Q: The target is a gingipain domain-containing protein from Moraxella: MGSLMNLGYCSTGVCESVWLALHLLESDYIGAYYVGDSGTDTSSIYGEDSPLAYSYESTPSVVNNGVAYYPIRLHFVGDMPIDESGEQINYVDFSQELLFNPITKEYQ

The starting binder is a nanobody: DVQLQESGGGSVQAGGSLTLSCTASGLTSRIKLMGWYRQAPGKERELIATILRGGGTIYKDSVQGRFIITRDNTGDNTKSTVTLQMNRLKPEDTAVYYCNTFSGPGGKNTWGQGTRVTVSS

Predicted complex (target, then binder):
Amino acid sequence: MGSLMNLGYCSTGVCESVWLALHLLESDYIGAYYVGDSGTDTSSIYGEDSPLAYSYESTPSVVNNGVAYYPIRLHFVGDMPIDESGEQINYVDFSQELLFNPITKEYQ
Amino acid sequence: DVQLQESGGGSVQAGGSLTLSCTASGLTSRIKLMGWYRQAPGKERELIATILRGGGTIYKDSVQGRFIITRDNTGDNTKSTVTLQMNRLKPEDTAVYYCNTFSGPGGKNTWGQGTRVTVSS
């Protein structure tokens, strides 16, 4: 059983963050496994009324089903770019379920 | 998409130093984290160090104080480079080191092909 850690930073008017899962590994140290996106806020660069501005965040929940690396659900809410260029920004309200792959050692 | 080019690595004696470099190209504006994992034969791949665009870092406990990750955000958004300075190397640091990027929104990992590091006693 591990815990979730939010790692975030703001620079030049953009704040970014991610979720990490912390687990005790076989060598008695705490491992960090990258889980997923926690959010981005660009409102300080563009202003809140700009069509290029966006802000979204995710809220994690865990499913304790007795496995060593529990599934994690991220619930995303807010304005999110939906294309690679970042020009199409839509309001979203959806969940993403992430399962730990023990072969690749990734949540996916 | 993001492409990664790794460089550095090689063999050194215990107590020595090495520097790894990884340059991402392509859709680098979406990259949130850049960093390094390693995998020794018969062991799990493990996070060594990772750094946010703005400089926030996480290190594996056993490398804290010995390894330094830095990220160069100068220039435009077409390339991003991360460097891992590995000091006071120990035989247990022997592994293949993989550059990794994590992109948002939603999350996507991209992995390098791996760079071998060998530390002899």

How does it sit, numbering each chain sequentially rather than by an antibody scheme?

A: Every structure and outcome here is predicted, not measured. The nanobody lies mostly across the target's strands. Its K32 forms a salt bridge with target D37 and hydrogen bonds with T40, Y56 and the backbones of S17 and G39. CDR2 covers a largely hydrophobic patch around target L7, CDR3 reaches target Y34 and M80, and the framework meets target K105 and E106.

Q: What does L to I at position 33, in CDR1, do?

A: The variant ranks about the same and is not kept. Both isomers rest against target V18 and Y34. Isoleucine adds target L7, while binder R45 loses its salt bridge to target E106.

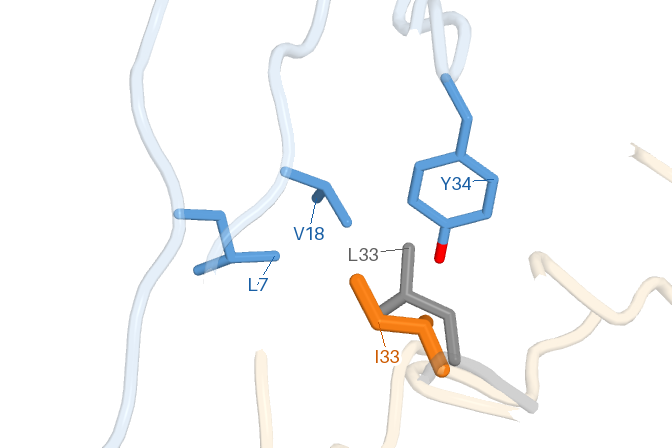
L to I at position 33, with the old side chain gray, the new one orange, and target L7, V18 and Y34 blue. Throughout, dashed lines are the polar contacts of just the one model drawn; only those that persist from model to model count as bonds in the text.

Q: And K to M at position 32, in CDR1, with N to R at position 109, in CDR3?

A: That ranks far lower, and the binder cannot be placed reliably. Methionine lacks the charged tip behind lysine's polar network, whereas N109 only grazes the target. Losing lysine is the likelier cause, though neither edit is isolated.

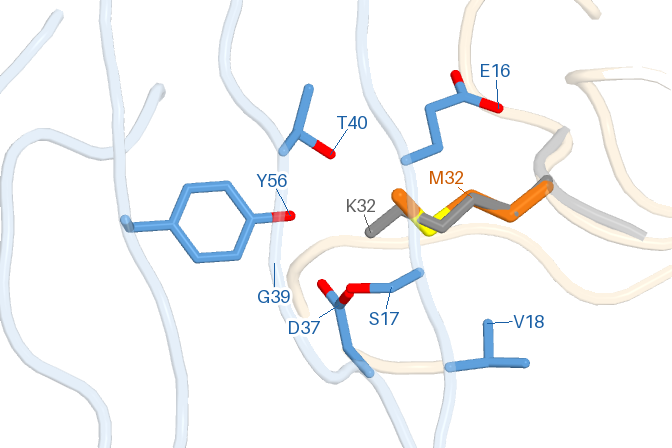
K to M at position 32, overlaid on the earlier pose, near target S17, D37, T40 and Y56.

Q: What about G to Y at position 106, in CDR3?

A: Predicted affinity is essentially unchanged, so glycine stays. The backbone keeps its hydrogen bond to target D37 and loses the one to Q96, while the ring meets target M80 and F94, perhaps an even trade.

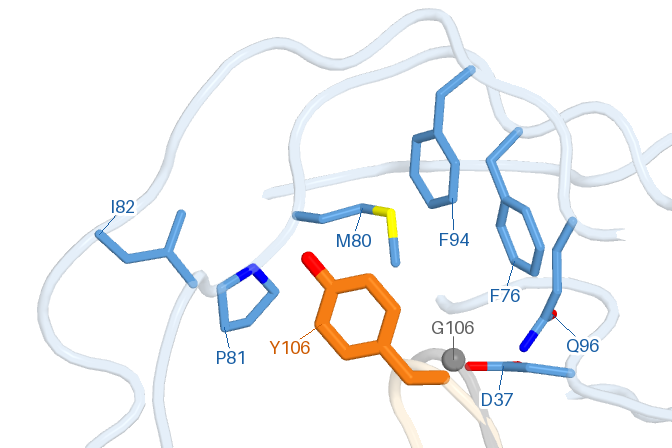
G to Y at position 106, near target D37, M80, F94 and Q96.

Q: How about L to V at position 52, in CDR2, with F to M at position 102, in CDR3?

A: The pair is computed to be unfavorable. Originally, leucine lies against target L7, G8 and Y9, and phenylalanine against target V18, Y34, G36 and D37. The replacements may fit less snugly, but there is no dependable pose to check.

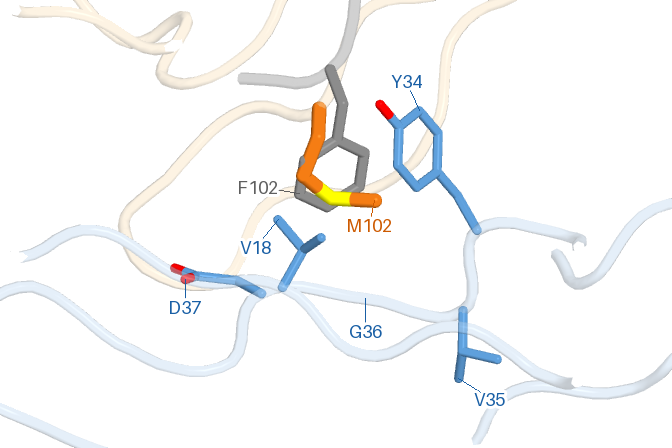
F to M at position 102, near target V18, Y34 and D37.

Q: And I to L at position 31, in CDR1?

A: The ranking hardly moves, and the edit is dropped. Isoleucine just brushes target E16 and leucine makes no lasting contact, so little seems at stake.

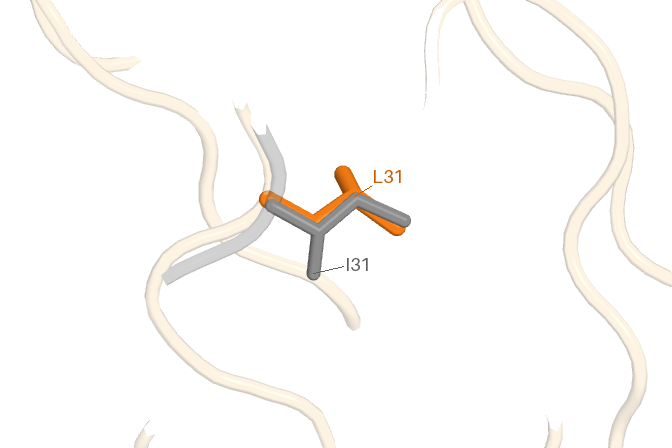
I to L at position 31, with no target residue close enough to draw.

Q: What of G to L at position 104 with N to P at position 109, both in CDR3?

A: They are expected to reduce affinity. Both original residues only skim the target, and the variant's placement is uncertain. Removing glycine and adding proline might restrict the loop's shape.

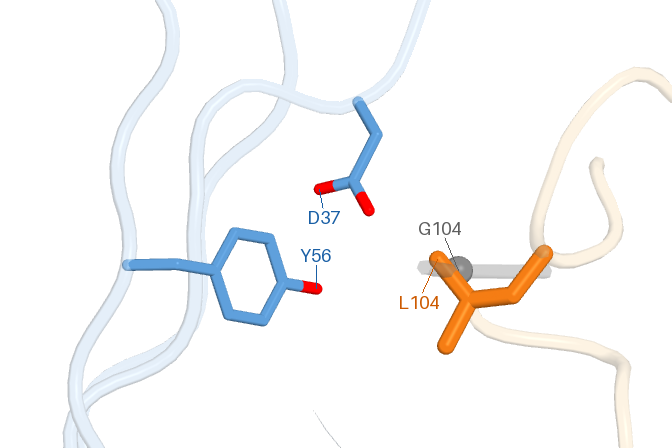
G to L at position 104, near target D37 and Y56.

Q: How does K to R at position 32 fare?

A: It ranks lower, with no trustworthy pose. The charge is preserved, which suggests that the site around target D37, T40 and Y56 suits lysine's compact tip better than arginine's broad, flat one.

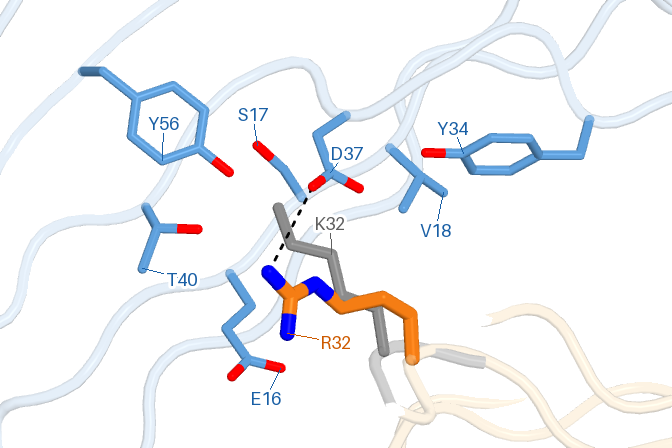
K to R at position 32, near target D37, T40 and Y56.

Q: And F to H at position 102?

A: This ranks far higher and becomes the working design. Of phenylalanine's contacts, histidine keeps only target Y34, but it hydrogen bonds to target E106, as binder Y37 now does too. Binder R45 and R53 lose their salt bridges. A smaller, polar ring may suit this partly acidic surface.

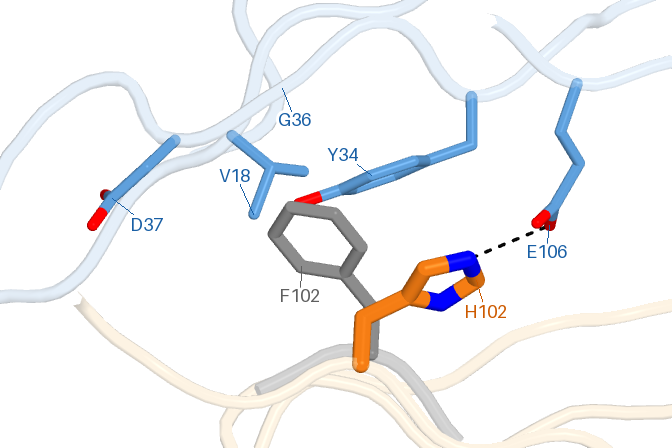
F to H at position 102, near target V18, Y34 and E106.

Q: What about I to V at position 58, in CDR2, with P to K at position 105, in CDR3?

A: They are computed to be strongly unfavorable, and the binder shifts. Valine keeps target M5 but trades L20 for L7. Lysine gives up proline's contacts with target Y56 and M80, its backbone bonding to target Y34 instead. Either loss of packing could matter.

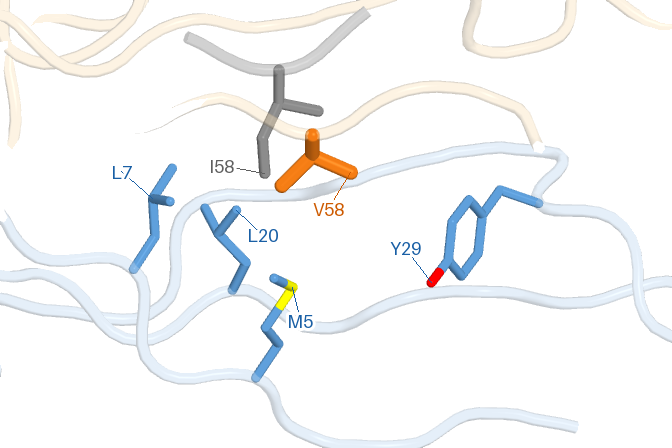
I to V at position 58, near target M5, L7 and L20.

Q: And G to E at position 54 with G to D at position 56, both in CDR2?

A: That variant ranks far lower. Both acids lean on target Y9, which the glycines scarcely reach, but binder Y37 and H102 lose their bonds to target E106, and binder I58 leaves target L20. Added negative charge may be unwelcome near target E16.

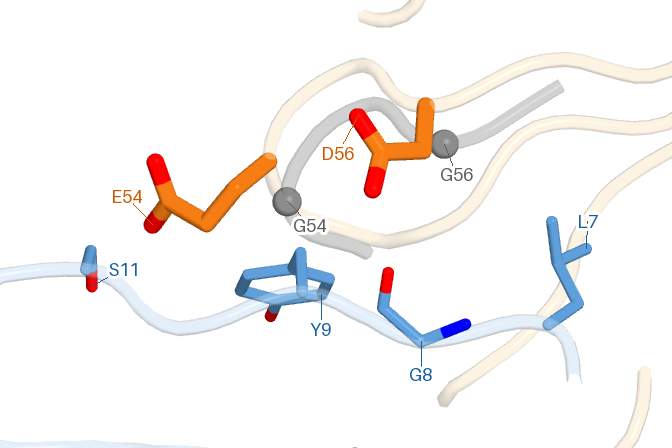
G to E at position 54 and G to D at position 56, near target L7, Y9 and S11.

Q: What comes of G to V at position 54 with I to Y at position 58?

A: The pair is expected to enhance affinity, and both edits join the working design. Valine nestles against target Y9, V14 and E16, while tyrosine keeps target M5 and L20 and adds L7 and A32. Fuller hydrophobic coverage plausibly helps, though neither edit can be credited alone. The salt bridges of binder R45 and R53 return, while binder Y37 and H102 lose their bonds to target E106, so those bonds appear dispensable.

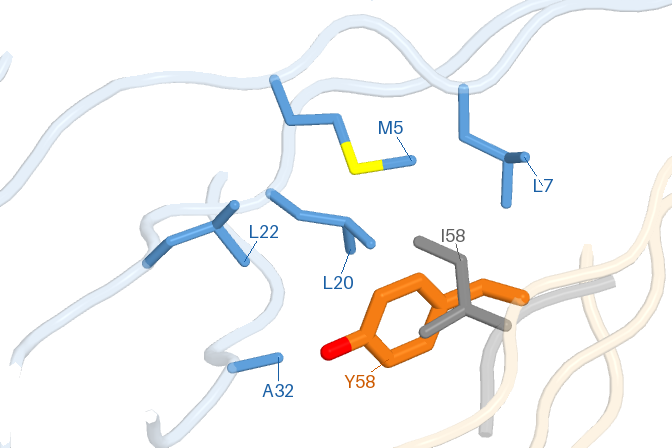
I to Y at position 58, near target M5, L7, L20 and A32.

Q: And V to N at position 54 with G to F at position 56?

A: These are expected to reduce affinity sharply. Asparagine bonds to the backbone of target Y9 but loses V14, and phenylalanine settles on target L7 and Y9. Binder K32 loses its bond to target Y56, and binder Y58 leaves target L20, so the new contacts may come at the expense of established ones.

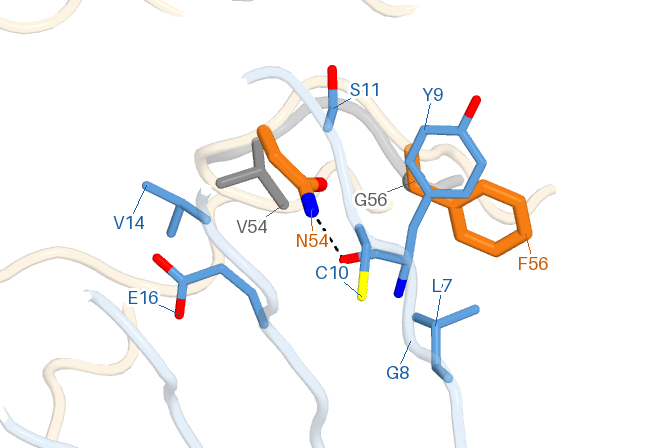
V to N at position 54 and G to F at position 56, near target L7, Y9, V14 and E16.

Q: What does H to Y at position 102 do?

A: It ranks lower. Tyrosine retains target Y34 and adds G36 and a hydrogen bond to the D37 backbone, so the contacts do not explain the drop.

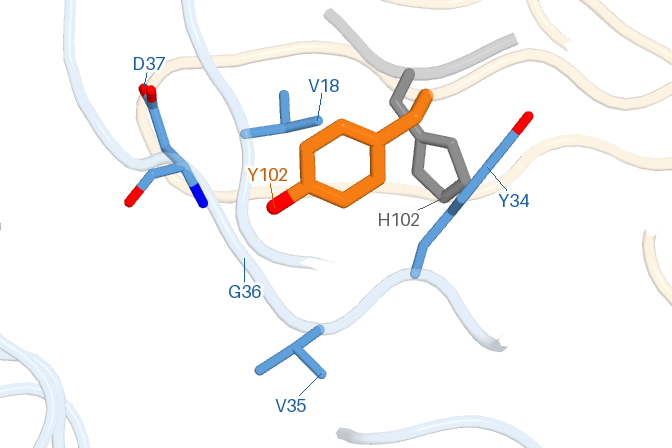
H to Y at position 102, near target Y34, G36 and D37.

Q: How about G to A at position 55, in CDR2, with P to S at position 105?

A: The combination is computed to be very unfavorable. Alanine meets target Y9 more fully, serine exchanges proline's packing for hydrogen bonding to target D37, and binder K32 loses contact with target E16 and its bond to S17. Disturbing that lysine or uncovering target M80 may be costly.

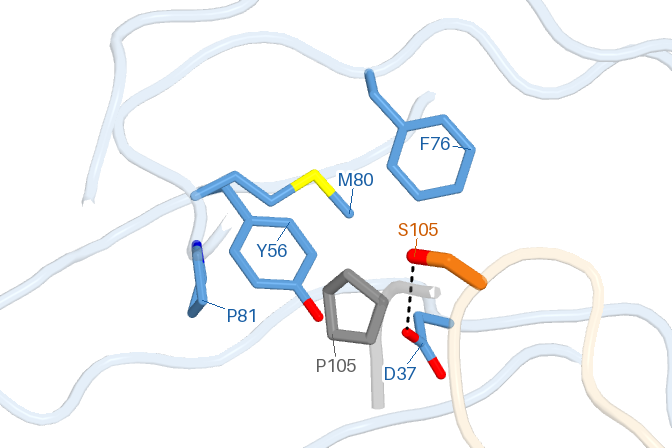
P to S at position 105, near target D37, Y56 and M80.

Q: And G to F at position 106?

A: It ranks about level with the working design and is not adopted. Glycine has no stable contact here, while phenylalanine reaches target M80 and I82, to no evident benefit.

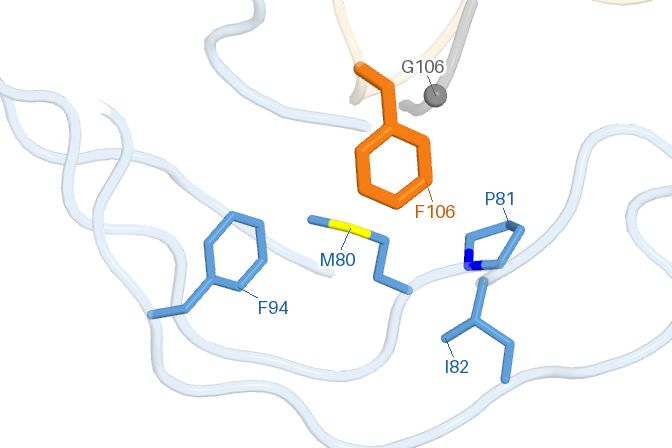
G to F at position 106, near target M80, I82 and F94.

Q: What about L to F at position 52 with G to L at position 55?

A: Together they rank far lower. Phenylalanine extends beyond target L7, G8 and V18 to Y9, E16 and S17, while L55 hardly meets the target. Binder Y58 loses target L20 and A32, suggesting that the extra bulk unseats CDR2.

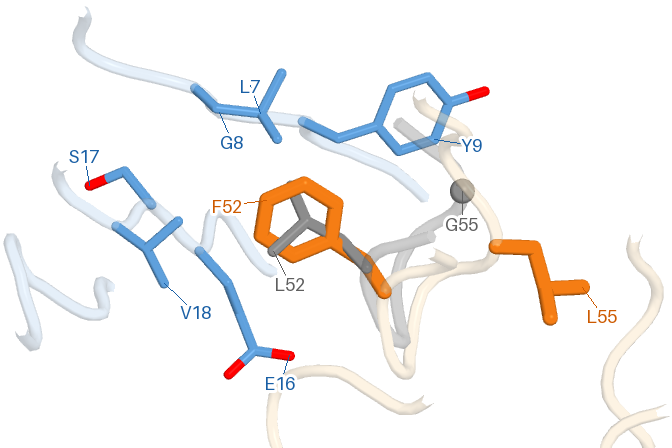
L to F at position 52 and G to L at position 55, near target L7, Y9 and V18.

Q: And P to H at position 105?

A: It is computed to be roughly neutral, so proline stays. Histidine keeps target M80, swaps Y56 for F94 and bonds through its backbone to target D37. Losses at binder R30 and K32 may offset this.

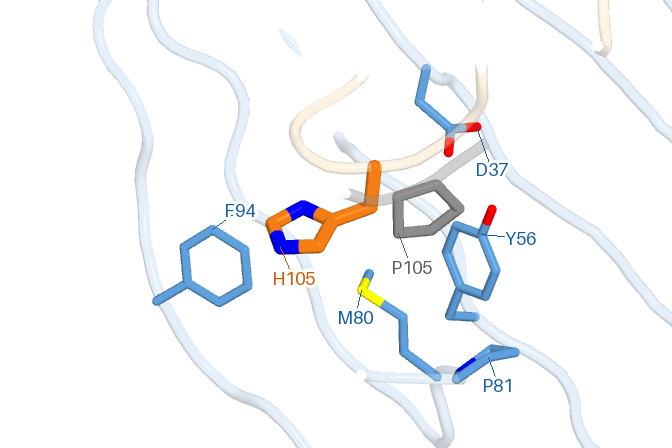
P to H at position 105, near target D37, Y56, M80 and F94.

Q: What about P to H at position 105 together with G to F at position 106?

A: The pair ranks higher and is carried forward. H105 leaves proline's partners, target Y56 and M80, for D37, F76, F94 and Q96, with its backbone bonded to D37. F106 covers target M80, I82 and F94, and binder K108 replaces L27 against target E84. Since neither edit helps alone, they seem to cooperate, perhaps because phenylalanine takes over target M80 as histidine moves away.

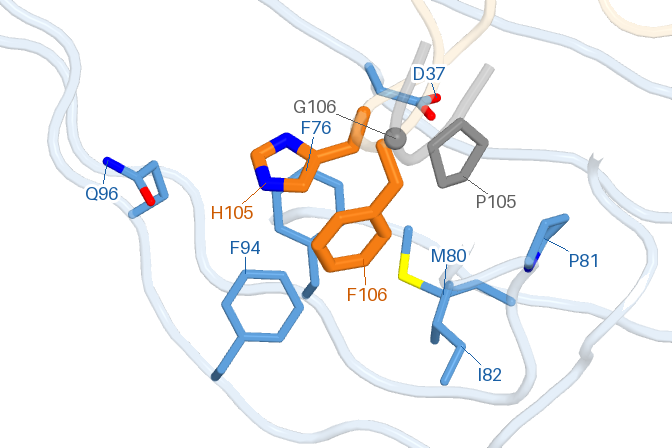
P to H at position 105 and G to F at position 106, near target D37, F76, M80, I82 and F94.

Q: Which design is best overall?

A: The one with V54, Y58, H102, H105 and F106, which ranks far higher than the start and has a confidently predicted interface: DVQLQESGGGSVQAGGSLTLSCTASGLTSRIKLMGWYRQAPGKERELIATILRVGGTYYKDSVQGRFIITRDNTGDNTKSTVTLQMNRLKPEDTAVYYCNTHSGHFGKNTWGQGTRVTVSS

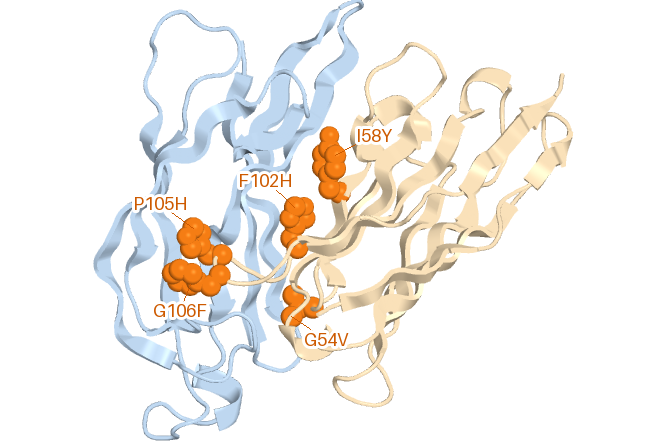
The final complex, with the target pale blue, the binder pale orange and the changed side chains as orange spheres.

Q: What does this target want from a binder?

A: The predictions favor lysine at binder position 32, in the polar site around target D37, and histidine over phenylalanine or tyrosine at 102, beside target Y34. They favor binder L52, V54 and Y58 across the hydrophobic strand surface, and H105 paired with F106 on the patch around target M80 and F94.

They disfavor replacing K32, even with arginine. Variants that replace binder G55 or G56, put a polar residue at 54, resize L52, or put lysine or serine at 105 also rank lower, though each carries a second edit that could share the blame. Extra contacts alone do not reliably raise predicted affinity.